A glutamate stood out among the largely nonpolar helix residues at the binding site of MJ1183, an uncharacterized protein from Methanocaldococcus jannaschii and the target of a 93-residue minibinder. Structures and binding changes alike were predicted by computer, not measured in the lab.

Target sequence: MGDIMTLKLLKEENGLSPMLREFRTLVRDSNIEKVAFVGSVGVCQPFAELFGYAIRDKECYFIPDGDLNKVKKLVIKDIGMQMEDFENLNKVDAIVLFGGLAMPKYGVEVDKIKELINKLSPKKVIGVCFMSIFQKAGWDKEIDFDYLMDGFIKVSIYCKD

Starting binder: SNYDFDLTQEDLDGVQVDENSLLYQGYQKALKAAGNDPSKRQLLENIYRLLAAMRKQMVGLPGLTEKTKKLLDKYLDRLFGEIFFYFKIQFSQ

Folding the sequences together gives this model.
């Protein structure tokens, strides 16, 4: 009864410069308009700002530690992305999980993220990490990622099998 | 538009070091956390070249006033420097 979710290598690009382009392409190709970035507080917020900038034409939120009581809306100001408090986020088209969530000291329990995914009912779950931290932490076996982007000296994108 | 994601190898290779930038200082702190691990150090160098090139490209976009260029450059310096805190933490685990 327990289906083990597997990932297959979808694409691999030399270097890291394609990372934001490939992320933007995934979002646009998936008909995504509302995105929640989820990351460890104090570690992942700059990534949410950077990746949010890449899809700045979309409605973007940041959920520190997966806590729906602390949601921030990303807004464009004169000089970059800013965060404003937001209440009652109930549904998104995509959730983007940053690898900081899986760090032993700064992360959260994976079950908290499973509950968040259930509550927000996204069409797509996208992971973004470096040096395989999600896989090393076993999150690839706990979270039903539609896509997992893993950066090292190249960008590897895996998709659900 | 998608200009900020079409960096060439020449853009990456042309990055100059600014030792006073928050970007460079963040990179150096993450390198300290990576120690002598060649893989971690190579990842950090690749991230540094990417962010430095991206900063230059974004500030150089047509249509920006000089005031906006300066404010954007300062914002990107801080943001990109803070990106390296992620790696400092990941490599200290």
């Amino acid at each position: 009864m327990g289906d083990i979710m597997t990932l297959k290598l979808l694409k691999e690009e030399n270097g890291l410069s394609p990372m934001l382009r490939e992320f933007r392409t995934l979002v646009r190709d998936s008909n995504i308009e509302k995105v929640a970035f989820v990351g460890s507080v104090g570690v992942c917020q700059p990534f949410a700002e950077l990746f949010g900038y890449a899809i700045r034409d979309k409605e973007c939120y940041f959920i520190p530690d997966g806590d729906l009581n602390k949601v921030k809306k990303l807004v464009i100001k004169d000089i970059g992305m800013q965060m404003e408090d937001f209440e009652n986020l109930n549904k998104v088209d995509a959730i983007v999980l940053f690898g900081g969530l899986a760090m032993p000291k700064y992360g959260v329990e994976v079950d908290k993220i499973k509950e968040l995914i259930n509550k927000l009912s996204p069409k797509k779950v996208i992971g973004v990490c470096f040096m395989s931290i999600f896989q090393k932490a076993g999150w690839d076996k706990e979270i039903d990622f539609d896509y997992l982007m893993d950066g090292f000296i190249k960008v590897s994108i895996y998709c659900k099998d | 538009s998608n200009y900020d994601f079409d960096l060439t190898q020449e853009d990456l290779d042309g990055v100059q070091v600014d030792e006073n930038s928050l970007l460079y200082q963040g990179y150096q702190k993450a390198l300290k956390a990576a120690g002598n691990d060649p893989s971690k150090r190579q990842l950090l160098e690749n991230i540094y070249r990417l962010l430095a090139a991206m900063r230059k490209q974004m500030v150089g976009l047509p249509g920006l006033t000089e005031k906006t260029k300066k404010l954007l450059d300062k914002y990107l310096d801080r943001l990109f420097g803070e990106i390296f805190f992620y790696f400092k933490i990941q490599f200290s685990q």

That glutamate, the target's Glu49, hydrogen-bonded to the binder's Tyr75. Binder helix 4 ran past it and over the target's Pro46 and Phe47, while helix 3 covered the target's Leu16 and Phe130. Each variant was compared with its parent, the best design up to that point, and all swaps were in the binder.

Modeling suggested that, upon Phe5→Tyr, Phe85→Leu and Ile89→Phe, the binder lost much of its affinity. In the N-terminal loop, Phe5 had rested on the target's Leu20, Arg21 and Ala54. Tyrosine left Leu20 and Ala54 and hydrogen-bonded to Arg24, perhaps because its hydroxyl suited that nonpolar spot poorly. On helix 4, Phe89 traded the target's Met103 for Val43 and position 85 stayed peripheral, so no single swap could be blamed.

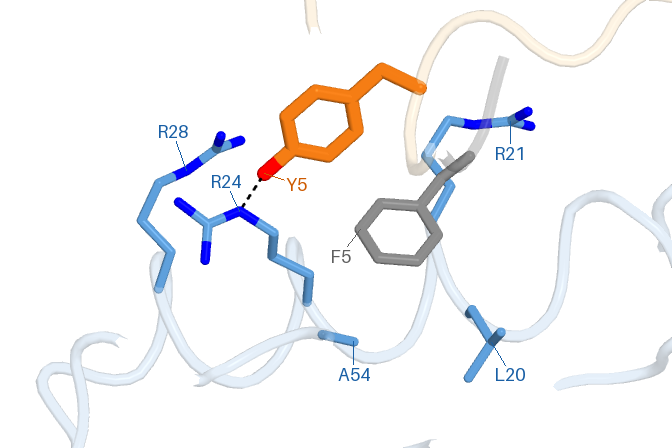
Phe5→Tyr, with the old side chain gray, the new one orange and target residues, including Leu20, Arg21, Arg24 and Ala54, blue. Here and below, any dashes link polar atoms that lie close in one sampled model; the discussion ignores those that don't recur across predictions.

With Phe80→Ser, Glu82→Ile and Tyr86→Leu, the binder was expected to bind far less tightly. It could no longer be placed reliably on the target. In the parent's helix 4, Phe80 had touched the target's Leu50, Glu82 its Pro46, and Tyr86 a broad patch including Val43, Phe47 and Met103. Removing two aromatic rings plausibly cost too much packing.

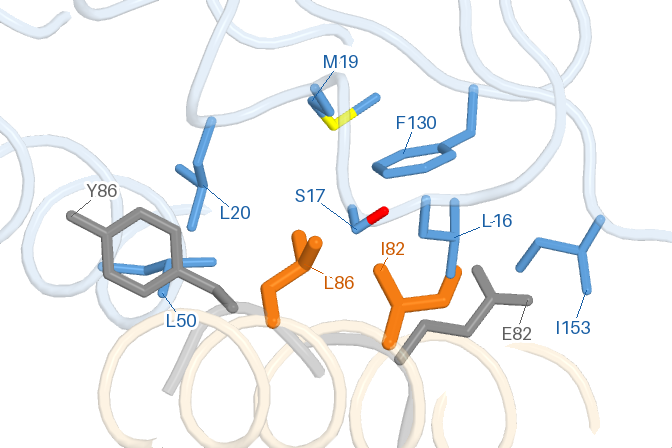
Tyr86→Leu and Glu82→Ile, with the old binder overlaid on the new pose near target Leu16, Leu20, Leu50 and Phe130.

Ser39→Gln, Leu71→Arg and Ile89→Val, when placed in the parent, seemed favorable to predicted binding. Val89 kept the target's Met103 and Tyr106 and added Val43, suggesting that a compact branched side chain fitted well there. Arg71, also on helix 4, still lay against the target's Ile79, while Gln39 on helix 3 let go of its Phe152. Elsewhere, binder Asp4 gained a salt bridge to target Arg24. All three swaps were carried forward.

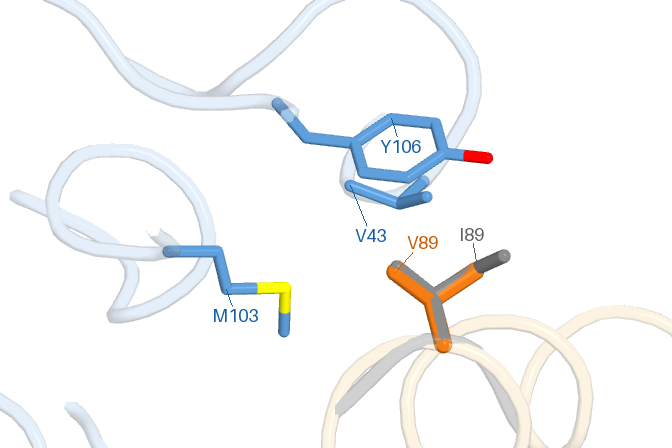
Ile89→Val beside target Val43, Met103 and Tyr106.

The Tyr75→Ile, Val89→Trp and Gln90→Leu mutant was predicted to bind far less avidly than the parent. Its position on the target was uncertain. Tyr75 had hydrogen-bonded to the target's Glu49 and Met81 backbone, and Gln90 to its Phe130 backbone. Aliphatic replacements could not make those bonds, and tryptophan may have crowded the end of helix 4.

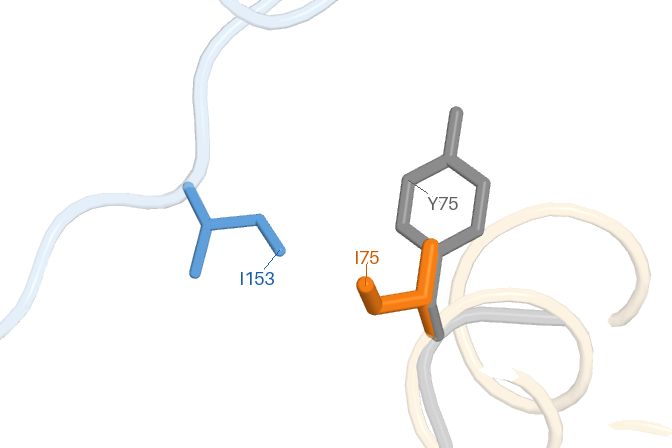
Tyr75→Ile, with the old binder overlaid on the new pose near target Ile153.

Thr68→Gln, Glu82→Arg and Phe85→Asn were tried on helix 4; binding rose, per the model. Arg82 kept the contact with the target's Pro46 and added a salt bridge to its Glu49. Replacing a like charge with an opposite one was the likeliest explanation, since Gln68 only grazed the target's Ile79 and Asn85 largely withdrew from its Val43. The three swaps entered the parent together.

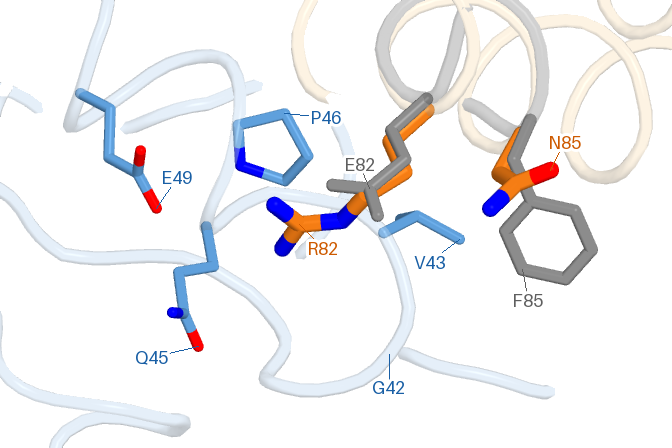
Glu82→Arg and Phe85→Asn beside target Val43, Pro46 and Glu49.

The computed affinity conferred by Arg71→Ile, Leu72→Ile and Leu79→Lys trailed that of the parent. Both isoleucines stayed on the target's Ile79, but binder position 79, midway along helix 4, shifted from the target's Pro46 toward its Leu50. Although Lys79 touched target Glu49, that glutamate lost its bonds to binder Tyr75 and Arg82. Another positive charge may have disturbed an arrangement that was already satisfied.

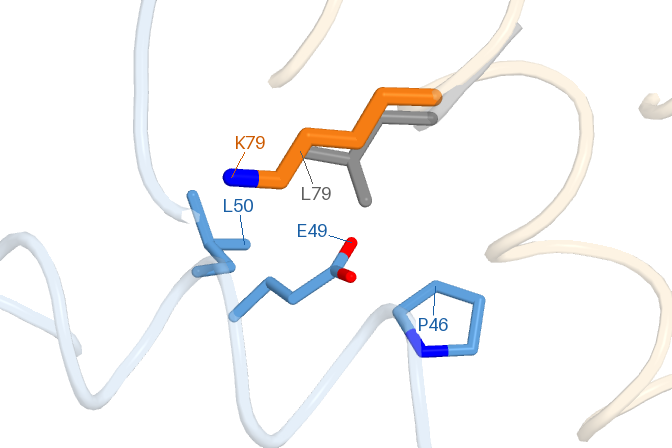
Leu79→Lys beside target Pro46, Glu49 and Leu50.

Modeling suggested that, upon Gln68→Met, Leu79→Glu and Phe87→Leu, affinity fell sharply. No dependable binding arrangement emerged. Gln68 had been marginal, but Leu79 had sat on the target's Pro46 and Glu49, and Phe87 on its Phe47 and Phe130. Repulsion between glutamates and the loss of aromatic packing were both plausible causes.

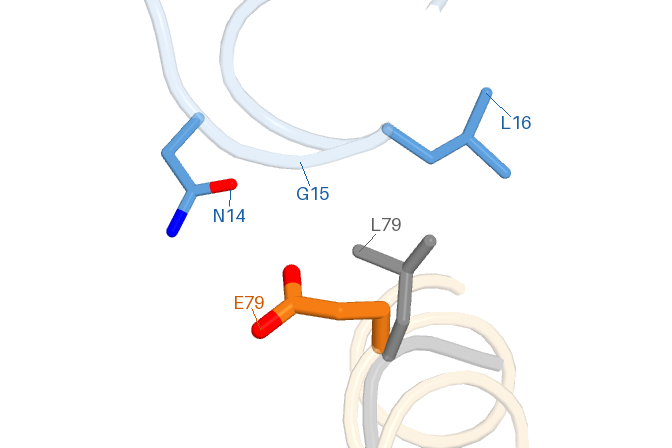
Leu79→Glu, with the old binder overlaid on the new pose near target Asn14, Gly15 and Leu16.

With Pro38→Lys, Gln39→Asp and Leu43→Phe on helix 3, the binder was expected to bind much less tightly. Lys38 made no lasting contact, and Asp39 stayed on the target's Phe152. Phe43 kept the target's Phe130, Met131 and Phe152 and reached Leu16, while binder Lys40 and Leu50 lost hold of Met131 and Leu16, respectively. The larger ring may have displaced its neighbors, though the contacts hardly explained so large a drop.

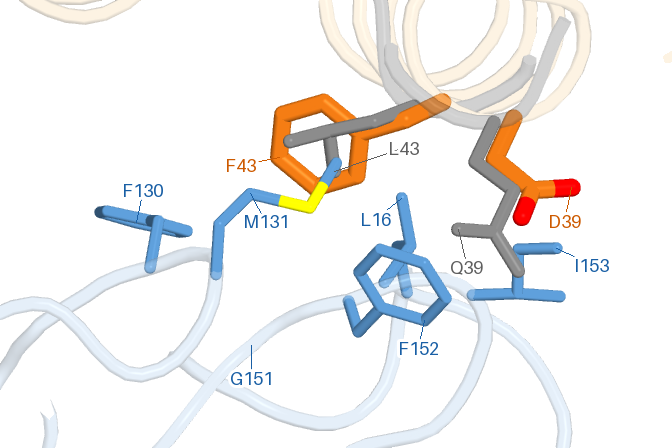
Leu43→Phe and Gln39→Asp beside target Leu16, Phe130, Met131 and Phe152.

Tyr3→Phe, Met54→Ile and Asn85→Lys seemed of little consequence for predicted binding, and the parent stayed unchanged. In the N-terminal loop, the backbone of Phe3 hydrogen-bonded to the target's Arg56, and on helix 4 Lys85 settled against its Val43. The shorter Ile54 on helix 3 nearly lost the target's Leu20, so small gains and losses may have canceled.

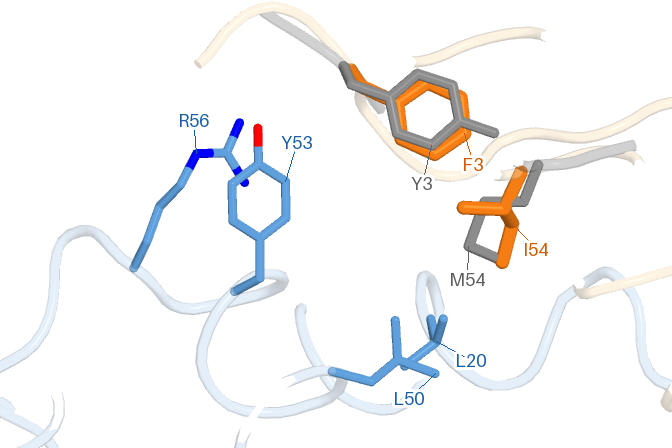
Tyr3→Phe and Met54→Ile beside target Leu20, Tyr53 and Arg56.

The Tyr3→Trp, Asp6→Glu and Tyr75→Leu mutant was predicted to bind much less avidly than the parent. The complex could not be modeled with confidence. The two loop residues had only brushed the target, so suspicion fell on position 75, where leucine could not reproduce the hydrogen bonds to target Glu49 and Met81.

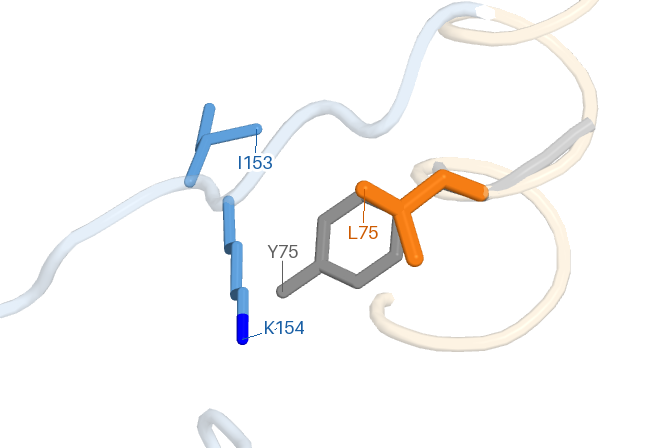
Tyr75→Leu, with the old binder overlaid on the new pose near target Ile153 and Lys154.

Leu50→Trp, Tyr75→His and Val89→Ile were tried; binding held about steady, per the model, and none was kept. On helix 3, Trp50 extended beyond the target's Leu16 and Ser17 to Met19 and Leu20. His75 only skimmed the target's Glu49, Ile79 and Gly80, and Ile89 kept valine's partners. Tyr75 was thus replaceable in this setting, either because a polar ring was a milder substitute or because tryptophan compensated.

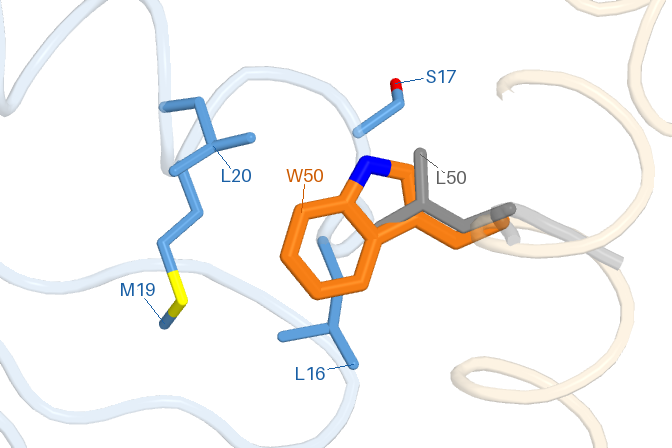
Leu50→Trp beside target Leu16, Ser17, Met19 and Leu20.

The predicted affinity conferred by Arg82→Val alone trailed that of the parent. Valine still touched the target's Pro46 but could not pair with its Glu49. Binder Arg78 formed a salt bridge to Glu49 instead, apparently without making up the loss. This supported a role for the charge and reach of Arg82.

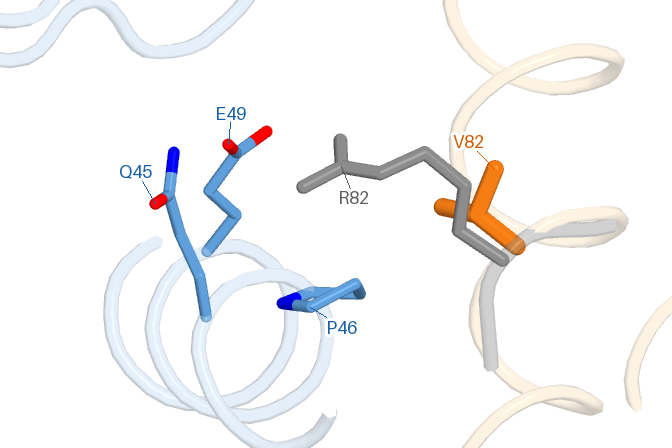
Arg82→Val beside target Gln45, Pro46 and Glu49.

Modeling suggested that, upon Asn2→Gln, Phe87→Met and Val89→Ile, the binder lost a great deal of affinity. Met87 held the target's Phe130 but not its Phe47, Ile89 retained only its Tyr106, and Gln2 remained at the fringe. Since isoleucine at 89 had been tolerated in another variant, the missing ring at 87 was the likelier cause.

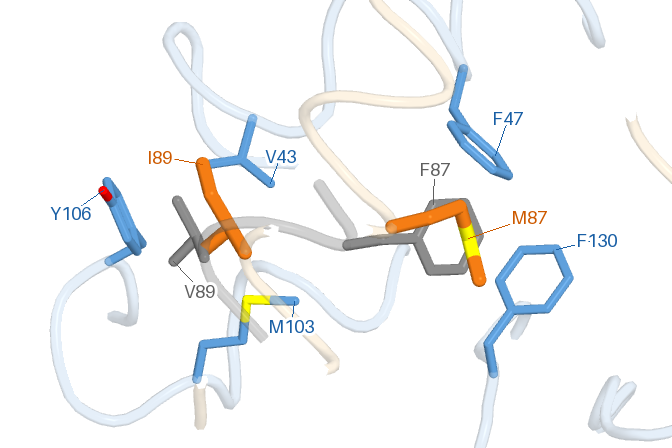
Val89→Ile and Phe87→Met beside target Phe47, Met103, Tyr106 and Phe130.

With Leu50→Glu alone, the binder was expected to bind more tightly. Leucine had simply leaned on the target's Leu16 and Ser17, whereas glutamate hydrogen-bonded to the backbone of both and to the Ser17 side chain. These residues began a target helix, where free backbone NH groups typically welcome a carboxylate, so Glu50 probably acted as a cap. The swap was carried forward.

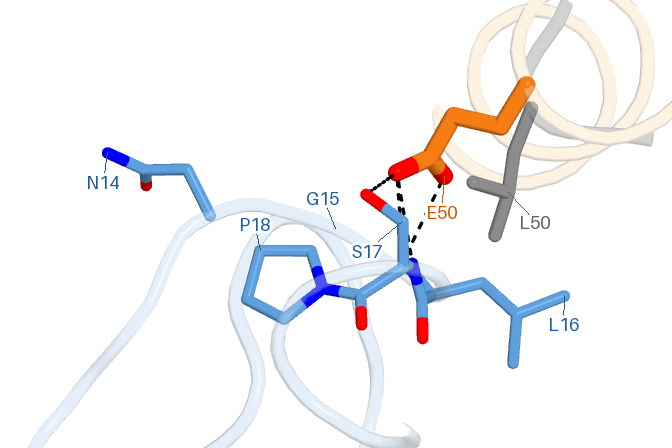
Leu50→Glu beside target Gly15, Leu16 and Ser17.

Gln90→Asp, when placed in the parent, seemed to leave predicted binding about the same, and it was not kept. Near the end of helix 4, the shorter aspartate stayed on the target's Met103 but lost Ile133 and the hydrogen bond to the Phe130 backbone. That bond appeared dispensable, although new contacts elsewhere, such as binder Asn2 with target Arg24, may have offset its loss.

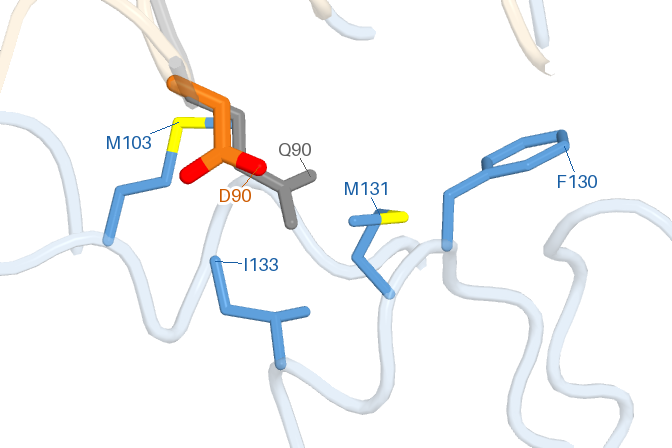
Gln90→Asp beside target Met103, Phe130 and Ile133.

The best design overall was the Leu50→Glu variant, which also carried Ser39→Gln, Thr68→Gln, Leu71→Arg, Glu82→Arg, Phe85→Asn and Ile89→Val. It was predicted to bind far better than the starting binder, with a confidently modeled interface.

Final binder: SNYDFDLTQEDLDGVQVDENSLLYQGYQKALKAAGNDPQKRQLLENIYRELAAMRKQMVGLPGLTEKQKKRLDKYLDRLFGRIFNYFKVQFSQ

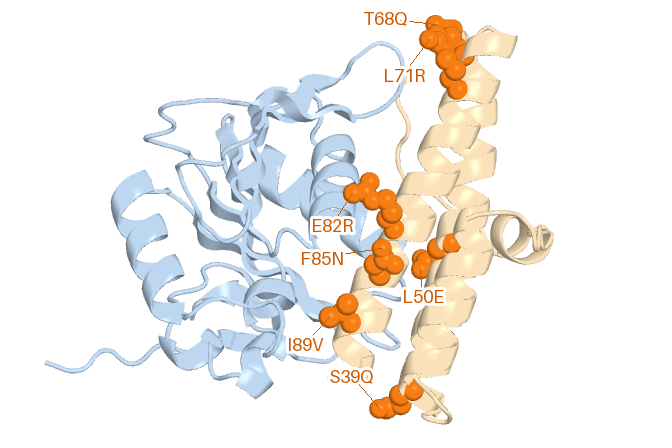
The final complex, with the target pale blue, the binder pale orange and side chains that differ from the start as orange spheres.

For this target, the predictions favored a nonpolar core with well-placed charges around it. The clearest evidence, from single swaps, supported glutamate at binder position 50, facing the target's Leu16 and Ser17, and arginine at 82, paired with its Glu49. Combined swaps pointed less directly to aromatic rings at 86 and 87 over the target's Phe47 and Phe130, tyrosine or possibly another polar ring at 75, phenylalanine at 5, leucines at 43 and 79, and a small branched residue at 89. Position 90 accepted either glutamine or aspartate. The predictions disfavored variants that put a charge at binder position 79, an aliphatic residue at 75 or a bulky ring at 43 or 89, as well as those that removed the ring at 86 or 87.